Client: The target is a flavodoxin domain-containing protein from Neglectibacter timonensis.

Target sequence: MKTLILYHSKTGFTERYAKWLAEALQGDCVPFQNRRKIDLSLYDRVVFGAGCHAGTIRKLKWLKDNLPKLAGKRVAVFCTGAMPPGSPEIERLLNGSFTPEEQNRLRAFYLWGGINYERMGLADRTLMSIFRKMLNKEQWEEQKEMAKAIAKSFDRTNPAYLEPLKEYLRADP

Starting nanobody, numbered sequentially along the chain: QVQLVESGGGLVQAEGSLRLSCLVSGDIFSLIGIGWYRQAPGKQREFVARIFFDVFIFYADSVRGRFTISKDNSKKTLYLQMGSLQPEDTAVYYCRLIGLDDYWGQGTQVTVSS

Predicted starting complex, target first:
Amino acid sequence: MKTLILYHSKTGFTERYAKWLAEALQGDCVPFQNRRKIDLSLYDRVVFGAGCHAGTIRKLKWLKDNLPKLAGKRVAVFCTGAMPPGSPEIERLLNGSFTPEEQNRLRAFYLWGGINYERMGLADRTLMSIFRKMLNKEQWEEQKEMAKAIAKSFDRTNPAYLEPLKEYLRADP
Amino acid sequence: QVQLVESGGGLVQAEGSLRLSCLVSGDIFSLIGIGWYRQAPGKQREFVARIFFDVFIFYADSVRGRFTISKDNSKKTLYLQMGSLQPEDTAVYYCRLIGLDDYWGQGTQVTVSS
């Protein structure tokens, strides 16, 4: 059983999960910029990994455009983000990212990553600054705690978060 | 160039429901955030509900569980579904676009009678 792990990573968290997963599954780990060199017909399982950006999963259009070529294969998506597992924003992100028809053809997972302001681009950094300012103006404890949580770079990656994804990929048809 | 137009206000009895709409003109509806604020007579304007990045939704404690904020990006419209309305919800409700610049609508009156 041959596994492809294709990932897009700007700040490194998605890449780290992709490499951990490829080691665990003996899969081919390919960065998104090399996607045109891939022969999808060689793979039984396809994993697409990307970071979250302003309420979206990056590069998802590529995956959706290629879903017909993935018929009969087990398809998983993972996205990495700054929100702790169980946050309601995660469910809204995943539900907003896929139609019901697409959800029948793939399984999506959220992996806790982090924030790396030092590697973040200017536009993303500016949006985060505005978001943080608004959170700090609010008197509600939930918003104040979120503002503190995203104030500095942090890393919450943990290979244990891959276990449900590995179980899905290893499951019998 | 950016205009926000609220509608859907009116008079409603206590425990009733009302749905407010905010139509955003211009090309910036899907920016950072958008939300609802209200101002009761003699009081300061207060936060009601807000959406950031289409996924971060926040409510004031006084409306949590009774009000639902949502948006339709294709129609450039923000909604506030208000349920279990009480006289203390009486206020002018304002739509606010949050981004590089602040944009406010002119407001829509909501009056809840006993």
């Amino acid at each position: 059983m041959k596994t492809l792990i294709l990932y897009h990573s700007k700040t490194g968290f998605t890449e780290r999960y992709a490499k951990w997963l490829a080691e665990a599954l003996q899969g081919d780990c390919v960065p998104f910029q090399n996607r045109r060199k891939i022969d999808l017909s060689l793979y039984d399982r396809v994993v697409f990994g990307a970071g979250c950006h302003a309420g979206t999963i990056r590069k998802l259009k590529w995956l959706k455009d290629n879903l017909p070529k993935l018929a009969g294969k087990r398809v998983a998506v993972f996205c990495t983000g700054a929100m702790p597992p169980g946050s309601p924003e995660i469910e809204r992100l995943l539900n907003g990212s896929f139609t019901p028809e697409e959800q029948n053809r793939l399984r999506a997972f959220y992996l806790w990553g982090g924030i790396n302001y030092e590697r973040m681009g200017l536009a993303d950094r500016t949006l985060m600054s505005i978001f943080r300012k608004m959170l700090n103006k609010e008197q509600w404890e939930e918003q104040k705690e979120m503002a503190k949580a995203i104030a500095k770079s942090f890393d919450r990656t943990n290979p244990a978060y891959l276990e449900p994804l590995k179980e899905y990929l290893r499951a019998d048809p | 160039q950016v205009q926000l137009v609220e509608s859907g206000g009116g008079l409603v009895q206590a425990e009733g429901s009302l749905r407010l709409s905010c139509l955003v003109s211009g090309d910036i509806f899907s920016l950072i955030g958008i939300g609802w604020y209200r101002q009761a007579p003699g009081k300061q304007r207060e936060f009601v509900a807000r959406i950031f990045f289409d996924v971060f939704i926040f409510y004031a404690d006084s409306v949590r569980g009774r009000f639902t904020i949502s948006k339709d990006n294709s129609k450039k419209t923000l909604y506030l579904q208000m349920g279990s309305l009480q006289p203390e919800d009486t206020a002018v409700y304002y739509c606010r676009l949050i981004g590089l610049d602040d944009y406010w609508g002119q407001g829509t009156q909501v009056t809840v009678s006993s």

Consultant: Nothing here is measured in a lab: structures and outcomes alike are computed predictions.

Client: The binder's Phe53, in CDR2, rests against the target's Ala54, Leu127 and Phe131. If we introduce F53Y in the first trial, should we expect an improvement?

Consultant: No, expect a decline. The model cannot place this binder reliably. Perhaps the added hydroxyl has no room there. Phe53 stays.

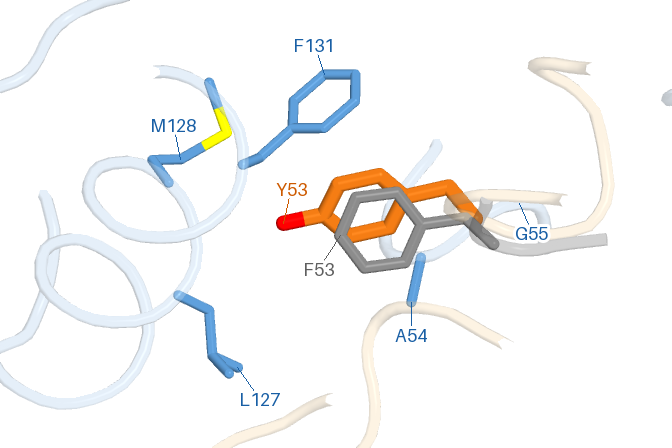
F53Y beside the target's Ala54, Leu127 and Phe131, with the old side chain gray, the new one orange and target residues blue. Only one of the repeated predictions is pictured each time, with dashes for its possible hydrogen bonds; only those that persist from model to model count as bonds in the text.

Client: Val55, also in CDR2, touches the target's Gly55, Arg92 and Leu93, and its backbone hydrogen-bonds to Arg92. Does V55I raise, lower or preserve predicted binding?

Consultant: Raises it, by prediction. Isoleucine keeps those contacts and reaches the target's Met83 and Glu89, probably filling a little more space. This becomes the running best.

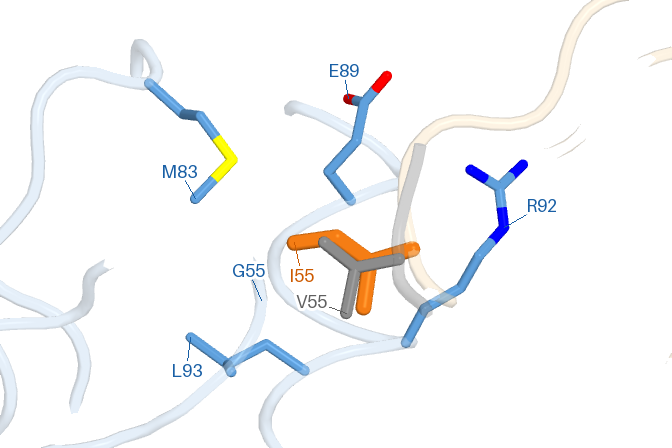
V55I among the target's Gly55, Met83, Glu89, Arg92 and Leu93.

Client: Arg96, in CDR3, lies near the target's Lys137. Relative to the running best, would R96L raise or lower predicted binding?

Consultant: Raise it greatly, the predictions say. Leucine only grazes Lys137, which now forms a salt bridge with the binder's Asp102. Removing a repelling positive charge likely frees that pairing. Leu96 is carried forward.

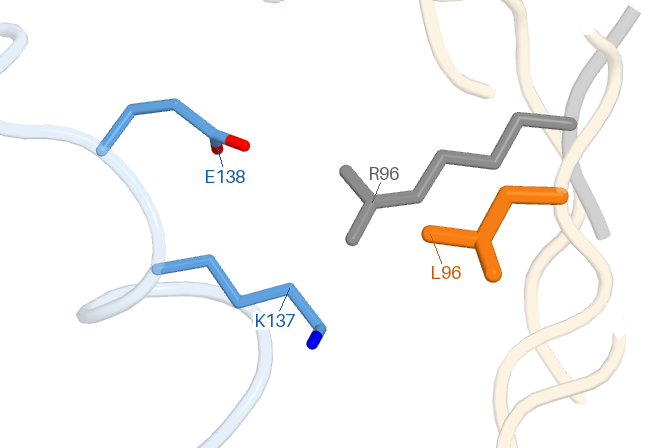
R96L near the target's Lys137 and Glu138.

Client: The binder's Ile55 still contacts the target's Gly55, Met83, Glu89, Arg92 and Leu93. Quick sanity check on reverting it, I55V: gain, loss or wash?

Consultant: A predicted wash. Valine loses only Met83, so the extra carbon seems to matter little with Leu96 present. Ile55 stays.

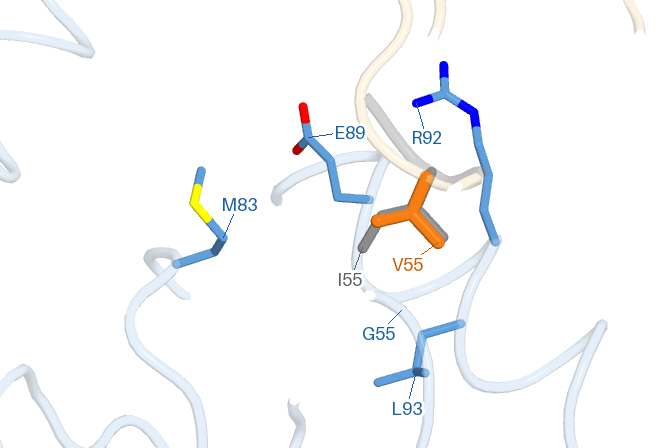
I55V among the target's Gly55, Met83, Glu89, Arg92 and Leu93.

Client: Ile57, in CDR2, leans on the target's Arg92. Is I57D expected to favour binding or disfavour it?

Consultant: The model strongly disfavours it, so Ile57 remains. Aspartate keeps the contact and adds a salt bridge to Arg92, so the contacts don't explain the drop. Stripping water from the charge may cost more than the bridge repays.

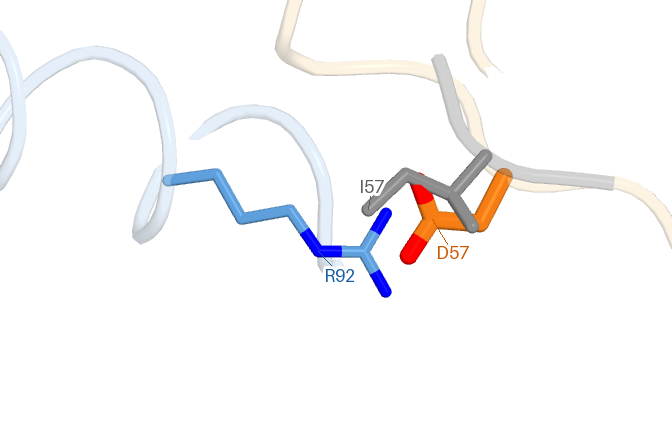
I57D beside the target's Arg92.

Client: Arg50, in CDR2, touches the target's Met134, forms a salt bridge with Glu138 and hydrogen-bonds to Gln143. Leu100, in CDR3, meets the target's Ile130. Is R50N with L100I expected to impair binding?

Consultant: Yes, predicted binding is impaired, and neither is kept. Asn50 merely brushes Met134 and Gln143, and Ile100 brushes Ile130 and Lys133. The lost salt bridge is a plausible cause, but this trial cannot separate the changes.

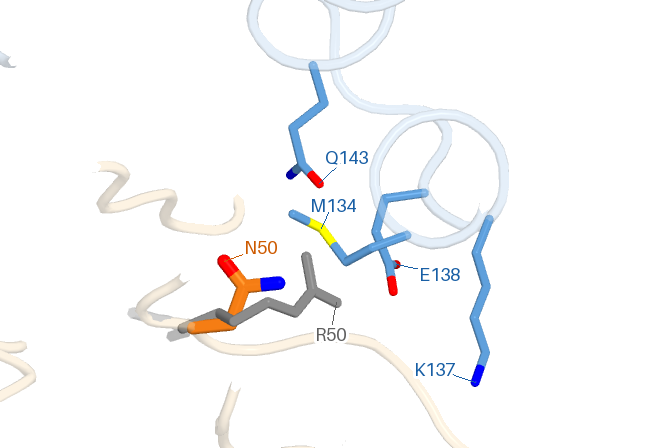
R50N near the target's Met134, Glu138 and Gln143.

Client: Ile98, in CDR3, sits against the target's Lys137. If we introduce I98L, should the binder improve?

Consultant: No, expect a decline. Leucine contacts the target's Met134 instead, while the binder's Arg50 and Phe58 lose it. The different branching may unsettle neighbouring side chains. Ile98 stays.

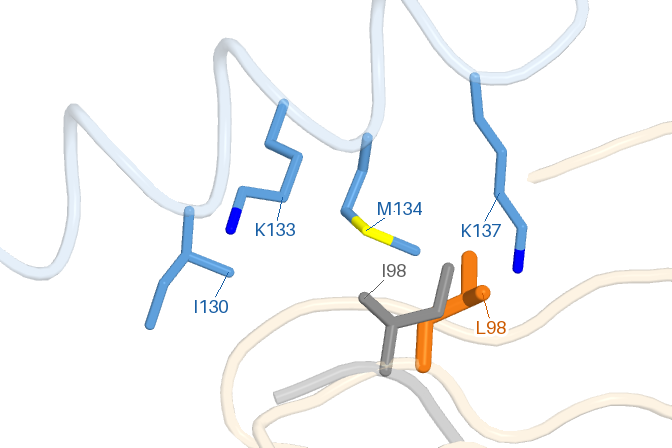
I98L near the target's Met134 and Lys137.

Client: Phe56, in CDR2, nestles among the target's Met83, Glu89, Phe131 and Met146. Does F56S raise, lower or preserve modelled binding?

Consultant: Lowers it sharply, by prediction. Serine offers just a hydrogen bond to Glu89, probably poor compensation for a large ring in mostly greasy surroundings. Phe56 is retained.

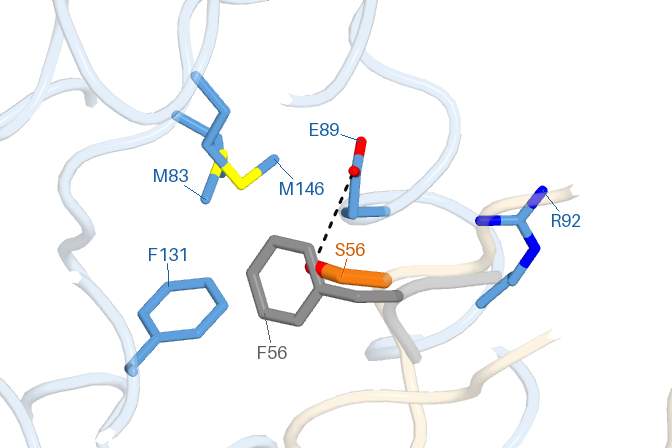
F56S among the target's Met83, Glu89, Phe131 and Met146.

Client: In CDR3, Ile98 touches the target's Lys137, and Gly99's backbone hydrogen-bonds to Lys133. Would I98D with G99H raise or lower predicted binding against the running best?

Consultant: It is predicted to fall a long way, so both are dropped. Asp98 meets the target's Met134 and forms a salt bridge with Lys137, but His99 loses the hydrogen bond and only skims Met134. That loss, or a charge beside methionine, could be responsible.

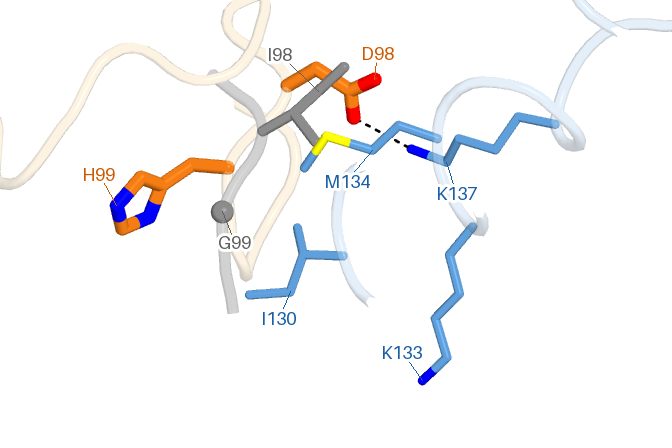
I98D and G99H near the target's Lys133, Met134 and Lys137.

Client: Back to the binder's Phe53, against the target's Ala54, Leu127 and Phe131. F53L: gain, loss or wash?

Consultant: A wash is expected. Leucine keeps Ala54 and Leu127 but loses Phe131, suggesting the ring is dispensable. The running best is unchanged.

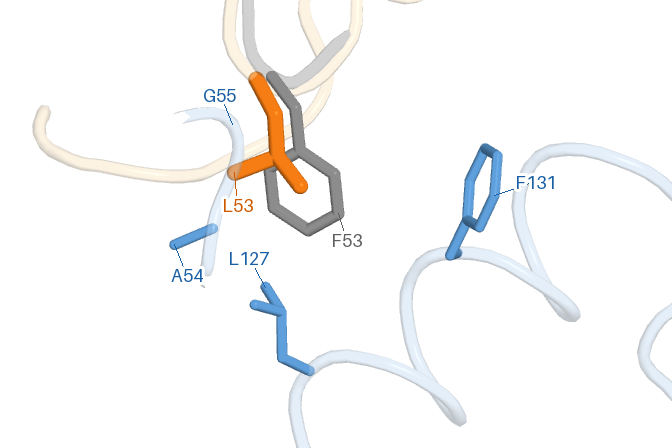
F53L beside the target's Ala54, Leu127 and Phe131.

Client: Phe52, in CDR2, covers the target's Ile130, Phe131 and Met134. Is F52N predicted to favour binding or disfavour it?

Consultant: Disfavour it, as modelled. Asparagine holds only Phe131, and is probably too small and polar for this hydrophobic helix face. Phe52 stays.

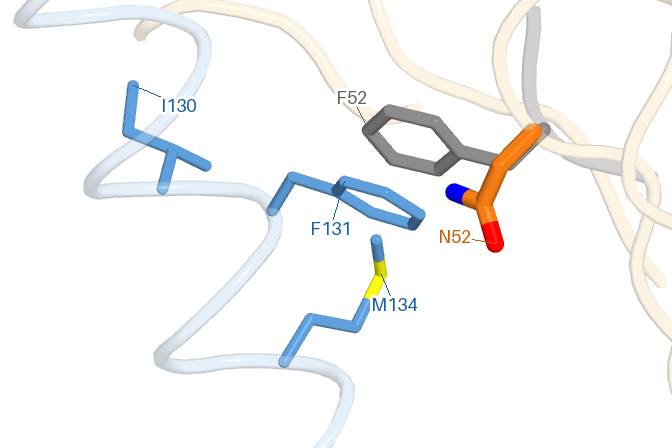
F52N beside the target's Ile130, Phe131 and Met134.

Client: The binder's Leu96 makes only glancing contact with the target's Lys137. Does L96Y impair computed binding?

Consultant: Yes, it is predicted to. Tyrosine presses against Lys137, and the salt bridge from the binder's Asp102 disappears. As with arginine, a big side chain seems to interfere with that pairing. Leu96 remains.

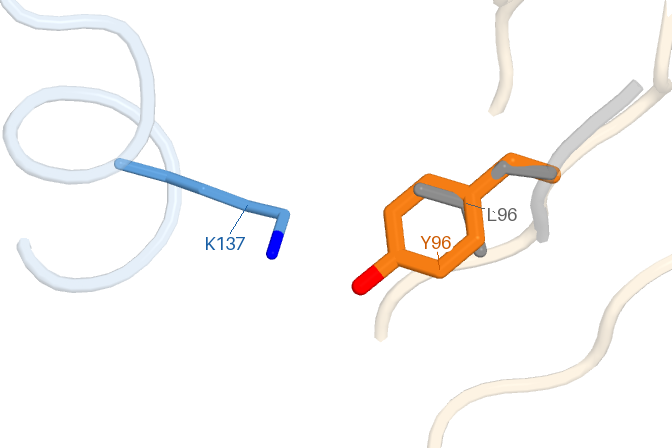
L96Y beside the target's Lys137.

Client: The binder's Phe52 covers the target's Ile130, Phe131 and Met134, while Ile55 fits among Gly55, Met83, Glu89, Arg92 and Leu93. Should we expect F52V with I55D to help?

Consultant: No, expect a steep decline, so neither is adopted. No dependable binding arrangement emerges. Shrinking one hydrophobic contact and placing an acid near Glu89 could each hurt.

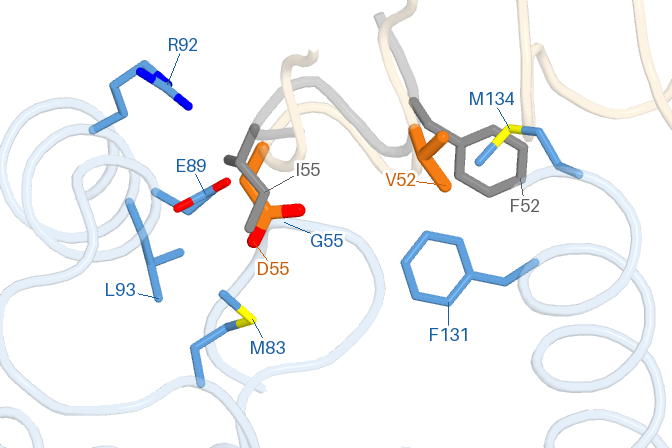
F52V and I55D near the target's Met83, Glu89, Arg92, Phe131 and Met134.

Client: Phe58, in CDR2, touches the target's Met134, Leu135, Gln143 and Met146. Does F58I raise, lower or preserve predicted binding?

Consultant: Preserves it, by prediction. Isoleucine keeps Gln143 and trades the rest for the target's Trp140, which may compensate. The running best keeps Phe58.

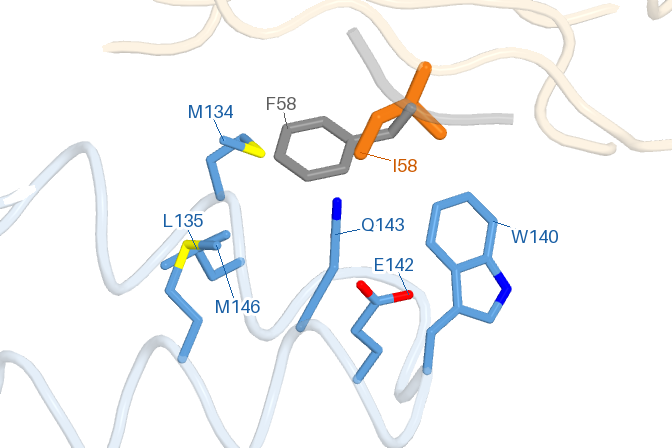
F58I near the target's Met134, Leu135, Trp140, Gln143 and Met146.

Client: The binder's Phe53 meets the target's Ala54, Leu127 and Phe131, and Phe58 meets Met134, Leu135, Gln143 and Met146. Would F53N with F58L raise or lower predicted binding?

Consultant: Neither; predicted binding is about the same, and the running best stands. Asn53 keeps only Ala54, while Leu58 touches Trp140 and Gln143. Both positions seem forgiving, and tyrosine's trouble at 53 looks more like size than polarity.

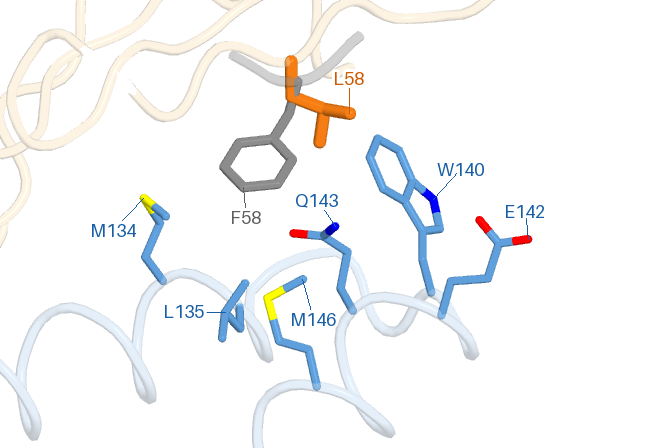
F58L near the target's Met134, Leu135, Trp140, Gln143 and Met146.

Client: Ile32, in CDR1, has no consistent target contact in the running best, and the binder's Gly99 hydrogen-bonds through its backbone to the target's Lys133. I32H with G99D: gain, loss or wash?

Consultant: A predicted gain, and both enter the running best. His32 meets the target's Ala54 and Leu127, Asp99 keeps the hydrogen bond, and the binder's Phe29 settles onto Ala123, Thr126 and Leu127. A few contacts fade elsewhere. Broader CDR1 contact may help, as may an acid near lysines, but neither change can be credited alone.

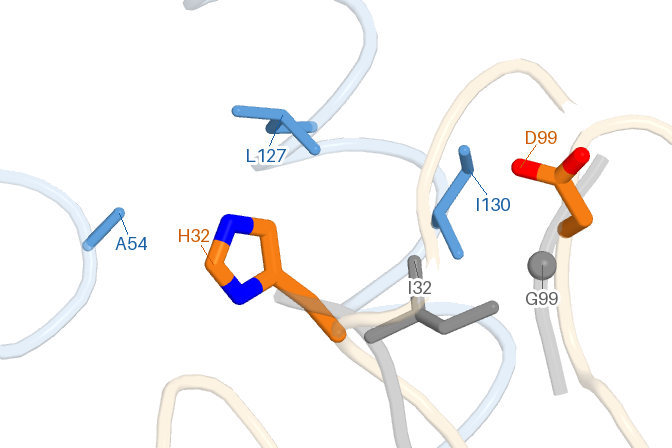
I32H and G99D, with the target's Ala54, Leu127 and Ile130.

Client: In CDR3, Ile98 now touches the target's Met134 and Lys137, and Asp101 just grazes Lys133. Is I98P with D101E expected to favour binding or disfavour it?

Consultant: The predictions heavily disfavour it, and both are discarded. Pro98 keeps only Met134, Glu101 finds no lasting partner, and the binder shifts, pulling its Phe29 away from Ala123, Thr126 and Leu127. Proline may distort the loop, though its effect is not isolated.

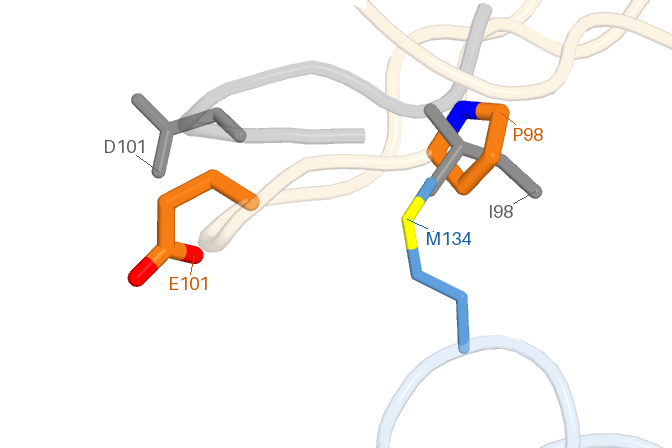
I98P and D101E near the target's Met134, with the old binder laid onto the new pose.

Client: Which design is best overall?

Consultant: The one carrying I32H, V55I, R96L and G99D. It is predicted to bind far better than the start, with a confidently modelled interface.

Final sequence: QVQLVESGGGLVQAEGSLRLSCLVSGDIFSLHGIGWYRQAPGKQREFVARIFFDIFIFYADSVRGRFTISKDNSKKTLYLQMGSLQPEDTAVYYCLLIDLDDYWGQGTQVTVSS

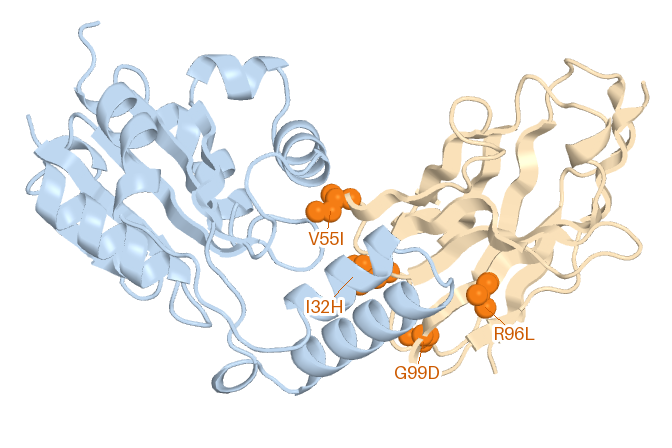
The whole final complex, target pale blue and binder pale orange, with side chains that differ from the start as orange spheres.

Client: What does this target want from a binder?

Consultant: The predictions favour hydrophobic cover for its Leu127, Ile130, Phe131 and Met134 and the nearby Met83 and Met146. On the binder, that means phenylalanine at 52 and 56, isoleucine or valine at 55, and isoleucine at 57 and 98. His32 and Asp99 are favoured as a pair, with Phe29 extending the contact. Positions 53 and 58 accept the smaller residues tried.

They also favour matched charges: the binder's Arg50 by the target's Glu138, and its Asp102 by Lys133 and Lys137, with a modest, neutral leucine at 96. They argue against arginine or tyrosine at 96, tyrosine at 53, and small polar residues at 52 or 56. Avoid trading a hydrophobic contact for a charge, as at 57, just because a salt bridge can form.